Mutations in a minibinder against a UBN2 domain-containing protein

The target is a UBN2 domain-containing protein from the NPAAA clade.

Target sequence: MNPHENIEDMQKRFAHIINHLASLGKLFSNEDLINKVLRCLSREWQPKVTAITESKNLSTMSLASLFGKLQEHEMELMRLSQK

Starting binder sequence: SEEIRRALRRAFERLERLASEDPLLRLFLEEIEEILANWERSGRGSAAREERILRVFQELIREAEERARN

Predicted complex (target, then binder):
């Protein structure tokens, strides 16, 4: 994830790349996409990545649910950084 | 065609370079490479397919370059 990119920006870019590749016949399962998102996240996110992976029915999680969980955590990180 | 094949390889090399500083693009680099390899392996002659692949690679390049400037 780029340093100045938030979860919403990442989600939009992710969708653009997926759509480009789908136009060439490359399709992804939800599990593949979830794993890609989790691998994209920087080191500060790794405790959350671990919690999601361990809690996990990644094969049954929607990509939208994953991004929702990440956005919730992003807001929590912003609240904790406010002093 | 030979011209399109060379352009595809050059476009892939450019995507590889952009991916070194763009983690999101890097996540898809294996799939992008697979598309190129499958096209090369199948030996096909469809000019329309070759041009479509090149157009998509060029669009991915342009989007990644645009974000690198920002």
């Amino acid at each position: 994830m780029n340093p100045h990119e938030n979860i919403e920006d990442m989600q939009k870019r992710f969708a653009h790349i997926i759509n480009h590749l789908a136009s060439l016949g490359k399709l992804f399962s939800n599990e593949d996409l979830i794993n890609k998102v989790l691998r994209c996240l920087s080191r500060e996110w790794q405790p959350k990545v671990t919690a999601i992976t361990e809690s996990k029915n990644l094969s049954t999680m929607s990509l939208a649910s994953l991004f929702g969980k990440l956005q919730e955590h992003e807001m929590e990180l912003m609240r904790l950084s406010q002093k | 065609s030979e011209e399109i094949r060379r352009a595809l390889r050059r476009a892939f090399e450019r995507l590889e370079r952009l991916a070194s500083e763009d983690p999101l693009l890097r996540l898809f680099l294996e799939e992008i490479e697979e598309i190129l390899a499958n096209w090369e392996r199948s030996g096909r002659g469809s000019a329309a397919r070759e041009e479509r692949i090149l157009r998509v690679f060029q669009e991915l390049i342009r989007e990644a370059e645009e974000r690198a400037r920002n």

All structures and effects on binding described here are computed predictions, and none comes from a laboratory measurement.

1. Problem: Taking the starting design as the reference, determine whether predicted binding rises after E31D, in the binder's second helix. Solution: No, it stays about flat, and the reference stands. Binder Glu31 lies against target Lys26 and Phe28 and forms a salt bridge with target Lys36. The shorter Asp keeps these contacts and adds a bridge to Lys26, to no evident benefit. Either acid seems to suit this positively charged patch.

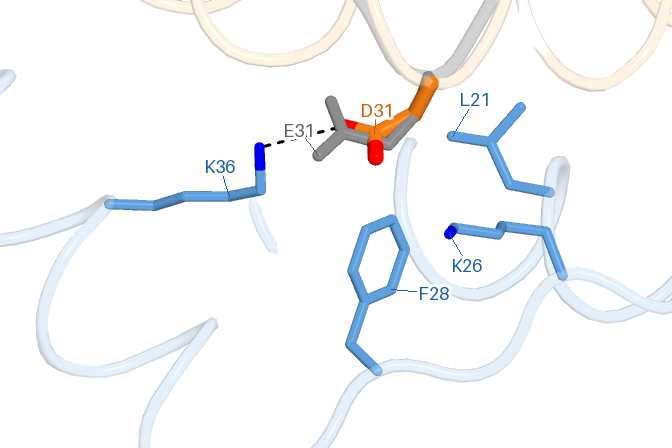
E31D with target Leu21, Lys26, Phe28 and Lys36, showing the old side chain in gray, the new one in orange and target residues in blue. Only one of the repeated predictions is pictured each time, with dashes for its possible hydrogen bonds; some don't hold up in repeat predictions, and the text doesn't count them.

2. Problem: Classify the predicted effect of E63K, in the third helix, on binding as increased, decreased or unchanged. Solution: Essentially unchanged, so Glu63 stays. Its hydrogen bond to target His20 gives way to packing between the new Lys and target His16, while binder Arg49 gains a hydrogen bond to the backbone of target Leu24. The gains may offset the loss, or the original bond may contribute little.

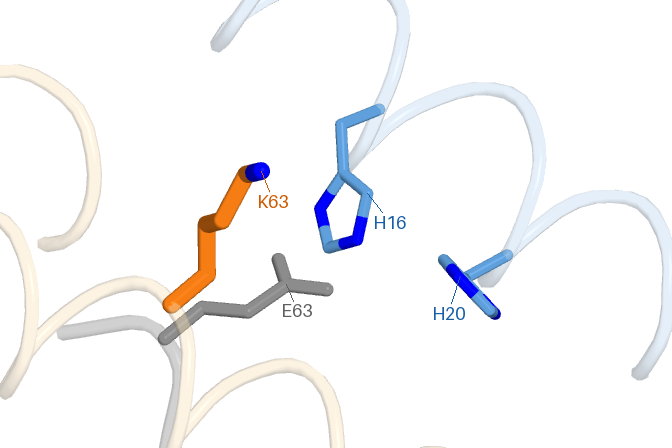
E63K beside target His16 and His20.

3. Problem: Pick the word for predicted binding after L24V, early in the second helix: stronger or weaker? Solution: Stronger, and this variant becomes the reference. Binder Leu24 touches target Arg13, Phe14, Ile17 and Cys40, whereas Val reaches only Arg13 and Phe14. Meanwhile, binder Phe28 gains contact with target Leu33. The smaller side chain may let the helix settle more comfortably into this largely hydrophobic surface, even though it touches less of the target itself.

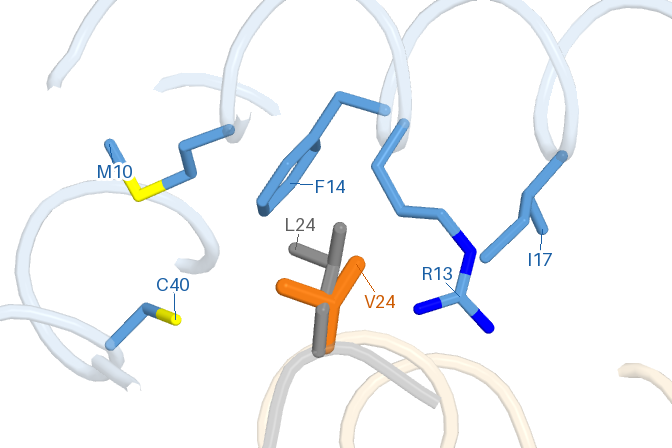
L24V among target Met10, Arg13, Phe14, Ile17 and Cys40.

4. Problem: With Val24 in place, is the binder expected to attach better after E31D? Solution: No, about as before, and Glu31 stays. Asp again preserves the packing against target Lys26 and Phe28 and pairs with both Lys26 and Lys36. It also avoids the close approach that Glu makes to the like charge of target Asp32. These apparently favorable changes do not add up to a predicted gain.

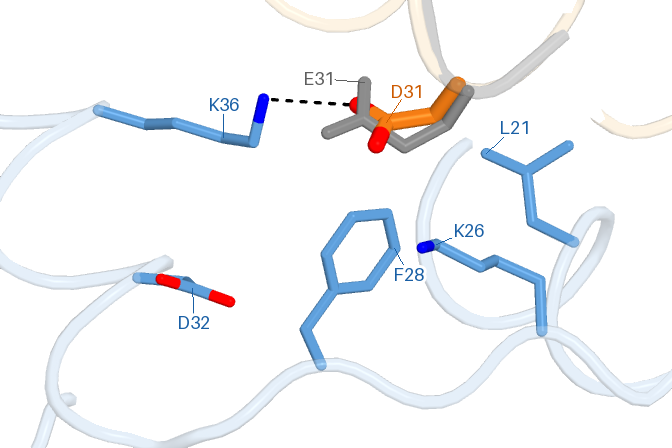
E31D near target Lys26, Phe28, Asp32 and Lys36.

5. Problem: Determine whether modelled binding rises after W39T, in the second helix. Solution: No, it stays roughly level, and the mutation is dropped. Neither the large aromatic Trp nor the small polar Thr makes a lasting contact with the target, which probably explains the tolerance. Elsewhere, target Leu24 trades packing with binder Arg52 for a hydrogen bond from binder Arg49 to its backbone.

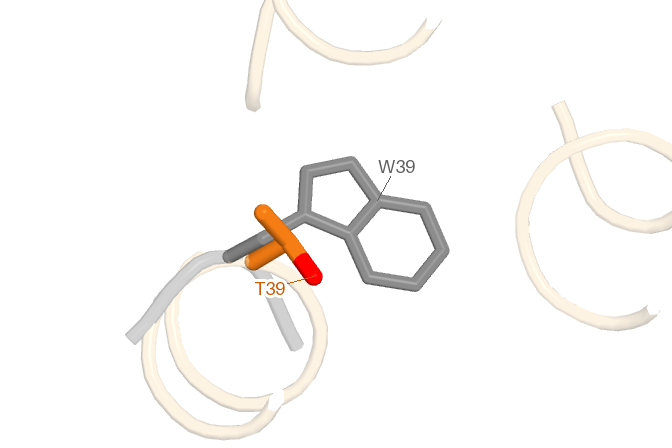
W39T, with no target residue near enough to be drawn.

6. Problem: Classify predicted binding after P23V, at the start of the second helix, as increased, decreased or unchanged. Solution: Unchanged, or nearly so, and Pro23 is retained. Pro only grazes target Met1 and Cys40. Val rests more fully against Cys40, but binder Leu27 loses its packing against target Lys36. A little more hydrophobic contact here seems to buy nothing overall.

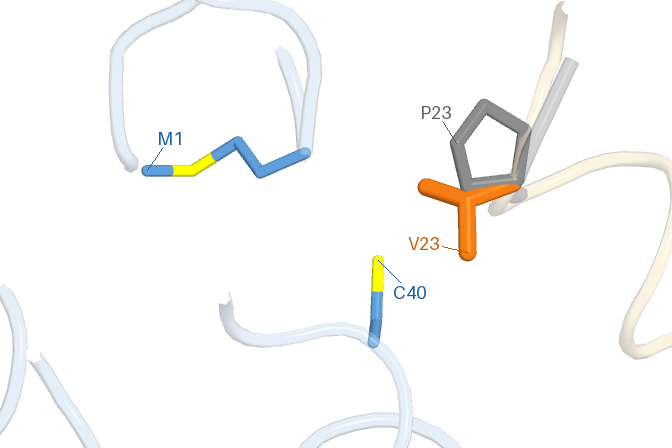
P23V next to target Met1 and Cys40.

7. Problem: Which word fits predicted binding after F28M, in the second helix: stronger or weaker? Solution: Weaker, so the reference keeps Phe. Binder Phe28 sits among target Phe14, Ile17, Ile18, Leu21, Phe28, Leu33 and Lys36. Met keeps much of that packing but loses Leu21 and Leu33. A slender, flexible chain probably fills this hydrophobic pocket less completely than a broad, rigid ring.

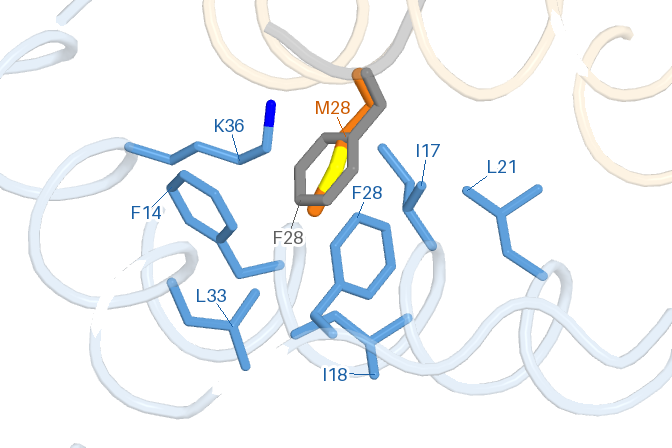
F28M surrounded by target Phe14, Ile17, Ile18, Leu21, Phe28, Leu33 and Lys36.

8. Problem: Can you say whether the binder is predicted to attach better after E31R? Solution: No, it attaches less well, and the variant is set aside. Arg still lies against target Lys26 and Phe28, but it forfeits the salt bridge to target Lys36 and brings a positive charge close to Lys26. Since Asp is tolerated here, negative charge appears to matter more than exact side-chain length.

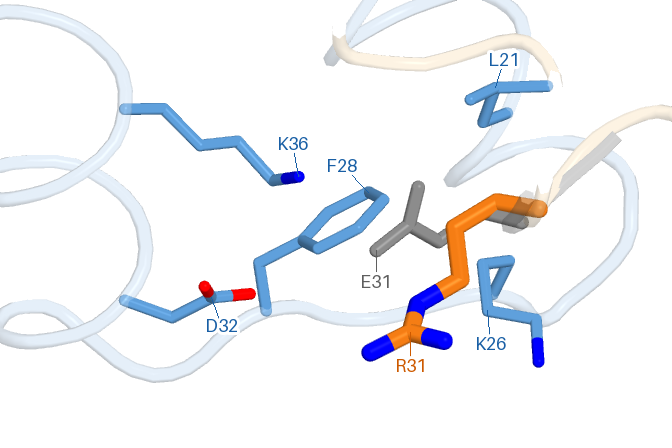
E31R with target Lys26, Phe28, Asp32 and Lys36.

9. Problem: Determine whether computed binding rises after D22W, in the loop before the second helix. Solution: No, it falls, so Asp22 stays. Asp forms a salt bridge with target Arg13, while Trp leans against target Arg13 and Ile17 with no charge to offer. The added packing apparently cannot replace the ion pair, although the bulky ring might also fit the loop poorly.

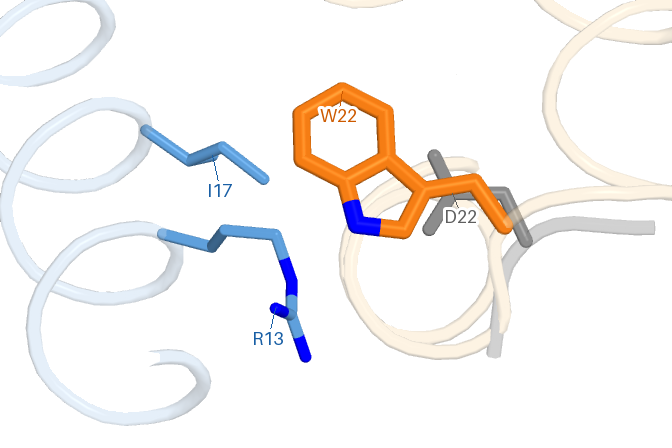
D22W beside target Arg13 and Ile17.

10. Problem: Is predicted binding increased, decreased or unchanged by R49N, in the third helix? Solution: About unchanged, and the reference stands. Binder Arg49 only brushes target Leu24, and the shorter, neutral Asn has no persistent contact with the target. This looks like a peripheral position, where neither reach nor positive charge contributes much.

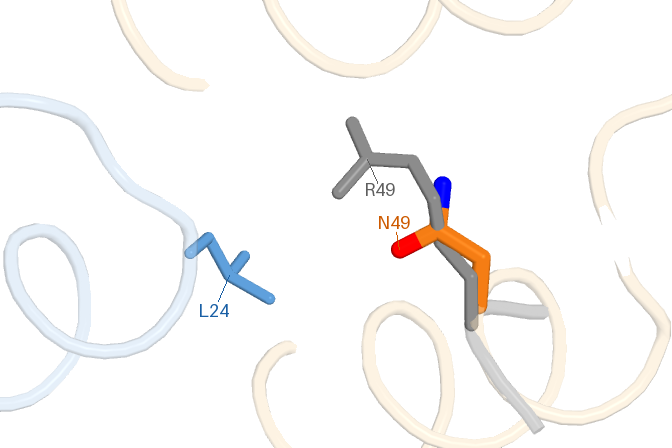
R49N with target Leu24.

11. Problem: Pick the word for modelled binding after R67M, near the end of the third helix: stronger or weaker? Solution: Neither; it is about equal, and Arg67 stays. Arg touches target Asn2 and forms a salt bridge with target Glu5, but also sits near the positive target Arg13. Met simply packs against Glu5 and Arg13. Removing an attraction and a repulsion together may leave the balance where it was.

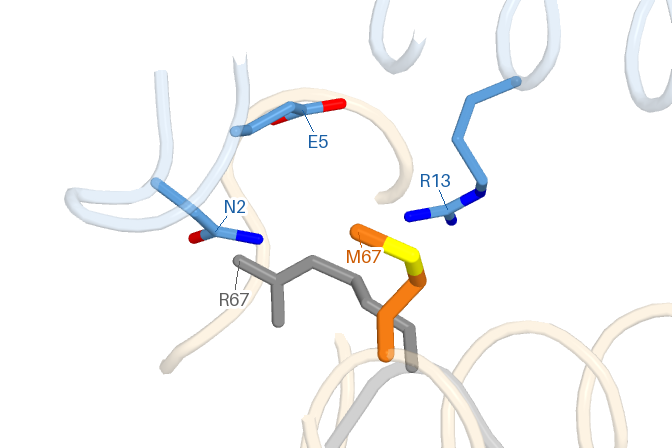
R67M near target Asn2, Glu5 and Arg13.

12. Problem: Is the binder expected to attach better after L25A, in the second helix? Solution: No, it attaches far less well, and Leu25 is kept. Leu and Ala both merely skim target Arg13 and Ile17, so direct contacts do not explain so large a drop. Binder Phe28 does lose touch with target Leu33. One possibility is that Leu25 supports the binder's own fold and holds the interface helix in position.

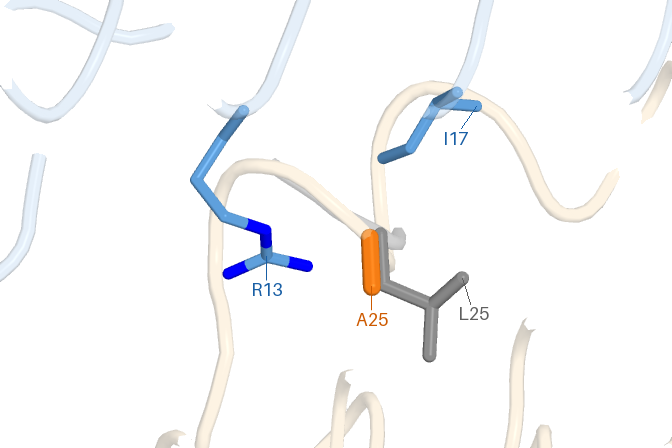
L25A with target Arg13 and Ile17.

13. Problem: Determine whether predicted binding rises after F28L. Solution: No, it falls sharply, and the reference is unchanged. Leu still meets target Phe14, Ile17, Ile18 and Lys36, but misses target Leu21, Phe28 and Leu33. Binder Leu27 also loses its backbone hydrogen bond to target Lys36, and a new salt bridge from binder Glu31 to target Lys26 does not rescue the variant. Leu reaches less of the pocket than Met does, which may account for the larger penalty.

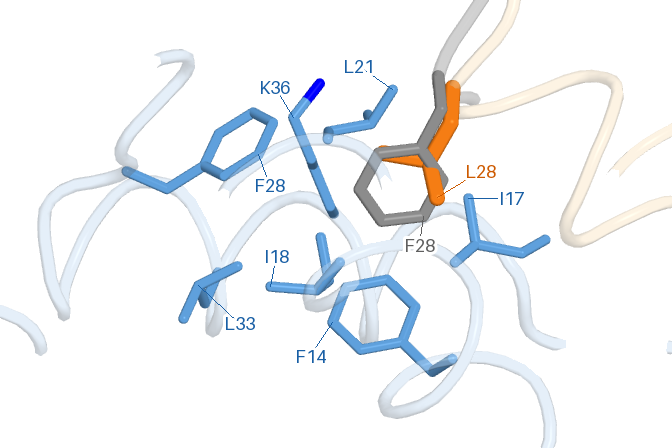
F28L among target Phe14, Ile17, Ile18, Leu21, Phe28, Leu33 and Lys36.

14. Problem: Classify computed binding after F28W as increased, decreased or unchanged. Solution: Decreased, so the binder again keeps Phe28. Trp retains the contacts of Phe except for target Leu33, and binder Glu31 gains a salt bridge to target Lys26. Being aromatic is evidently not enough. The larger ring system may be the wrong shape to sit in the pocket as Phe does.

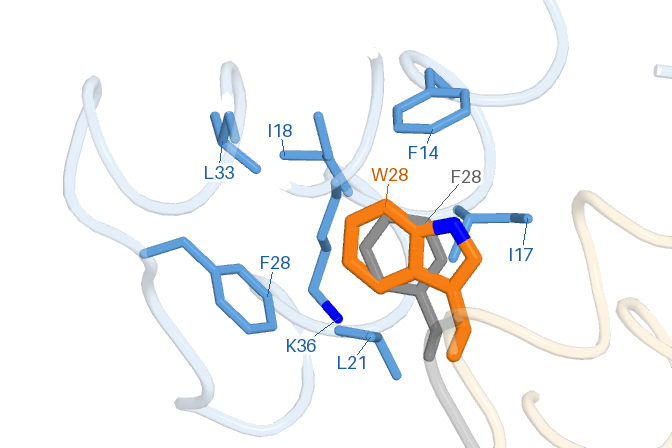
F28W with target Phe14, Ile17, Ile18, Leu21, Phe28, Leu33 and Lys36.

15. Problem: Choose the word for predicted binding after L27V, in the second helix: stronger or weaker? Solution: Stronger, and L24V/L27V becomes the reference. Val gives up the contact that Leu makes with target Phe14, but keeps the packing against target Lys36, Arg39 and Cys40 and the backbone hydrogen bond to Lys36. Binder Val24 now reaches Cys40 as well. As at position 24, trimming a hydrophobic side chain may allow a closer fit.

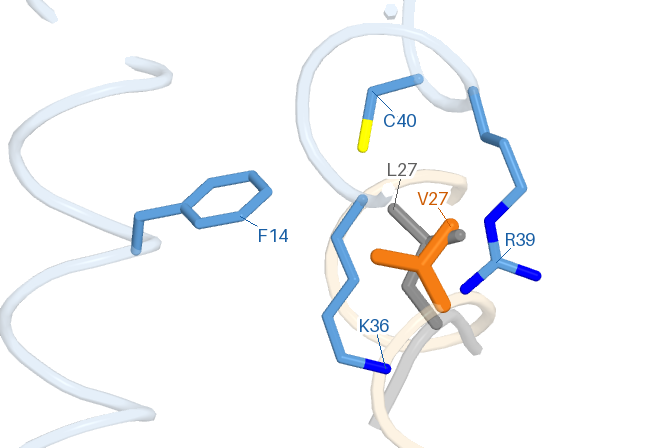
L27V beside target Phe14, Lys36, Arg39 and Cys40.

16. Problem: With both valines in place, can you say whether the binder is predicted to attach better after E31D? Solution: No, about as before, and Glu31 remains. Asp keeps the contacts with target Lys26, Phe28 and Lys36 and again adds a salt bridge to Lys26, while binder Glu30 gains one to Lys36. Once an acid occupies position 31, further ion pairs on this patch seem to add little.

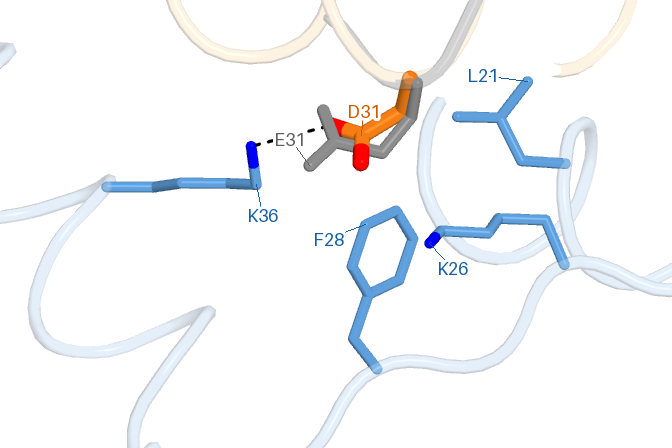
E31D alongside target Leu21, Lys26, Phe28 and Lys36.

17. Problem: Determine whether modelled binding rises after V56L, in the third helix. Solution: No, it falls, and Val56 stays. Both side chains rest against target His20 and Leu24. With Leu, however, binder Leu60 loses contact with His20, and the hydrogen bond from binder Glu63 shifts from His20 to target His16. The extra bulk may nudge this part of the helix out of place.

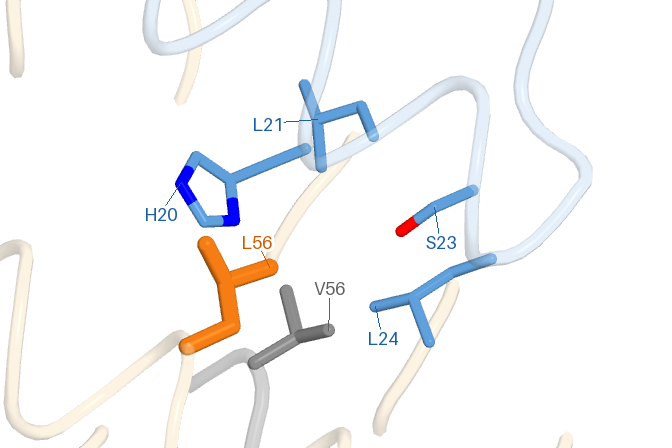
V56L near target His20, Leu21, Ser23 and Leu24.

The best design overall is L24V/L27V. It is predicted to bind far better than the starting design, and its interface is modelled with confidence.

Final binder sequence: SEEIRRALRRAFERLERLASEDPVLRVFLEEIEEILANWERSGRGSAAREERILRVFQELIREAEERARN

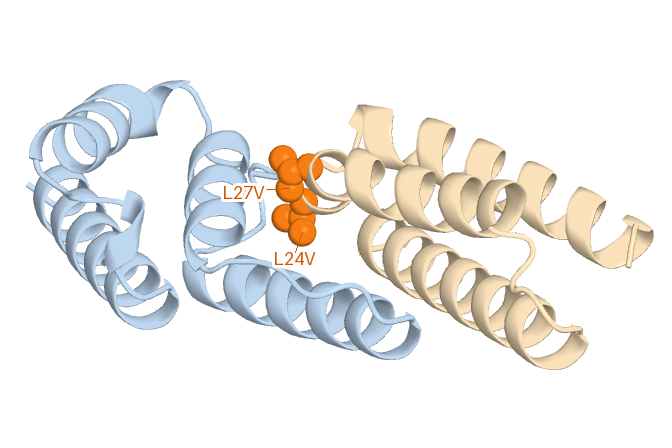
The final complex, with the target in pale blue, the binder in pale orange and the L24V/L27V side chains as orange spheres.

The predictions favor an interface built around binder Phe28, seated in the pocket formed by target Phe14, Ile17, Ile18, Leu21, Phe28, Leu33 and Lys36. Beside it, they prefer compact Val to Leu at binder positions 24 and 27, while Leu25 is worth keeping despite its slight contact with the target. They also favor acids on either side of this hydrophobic center: binder Asp22 facing target Arg13, and Glu or Asp at binder position 31 facing target Lys26 and Lys36. On the third helix, Val suits position 56, against target His20 and Leu24.

The changes to avoid, by these predictions, are Met, Trp and especially Leu at binder position 28, Ala at 25, Trp at 22, a positive side chain such as Arg at 31, and the added bulk of Leu at 56. The mutations tried at binder positions 23, 39, 49, 63 and 67 make little difference. In the models, this target rewards a well-fitted hydrophobic center flanked by complementary charges, and extra contacts alone do not reliably improve predicted binding.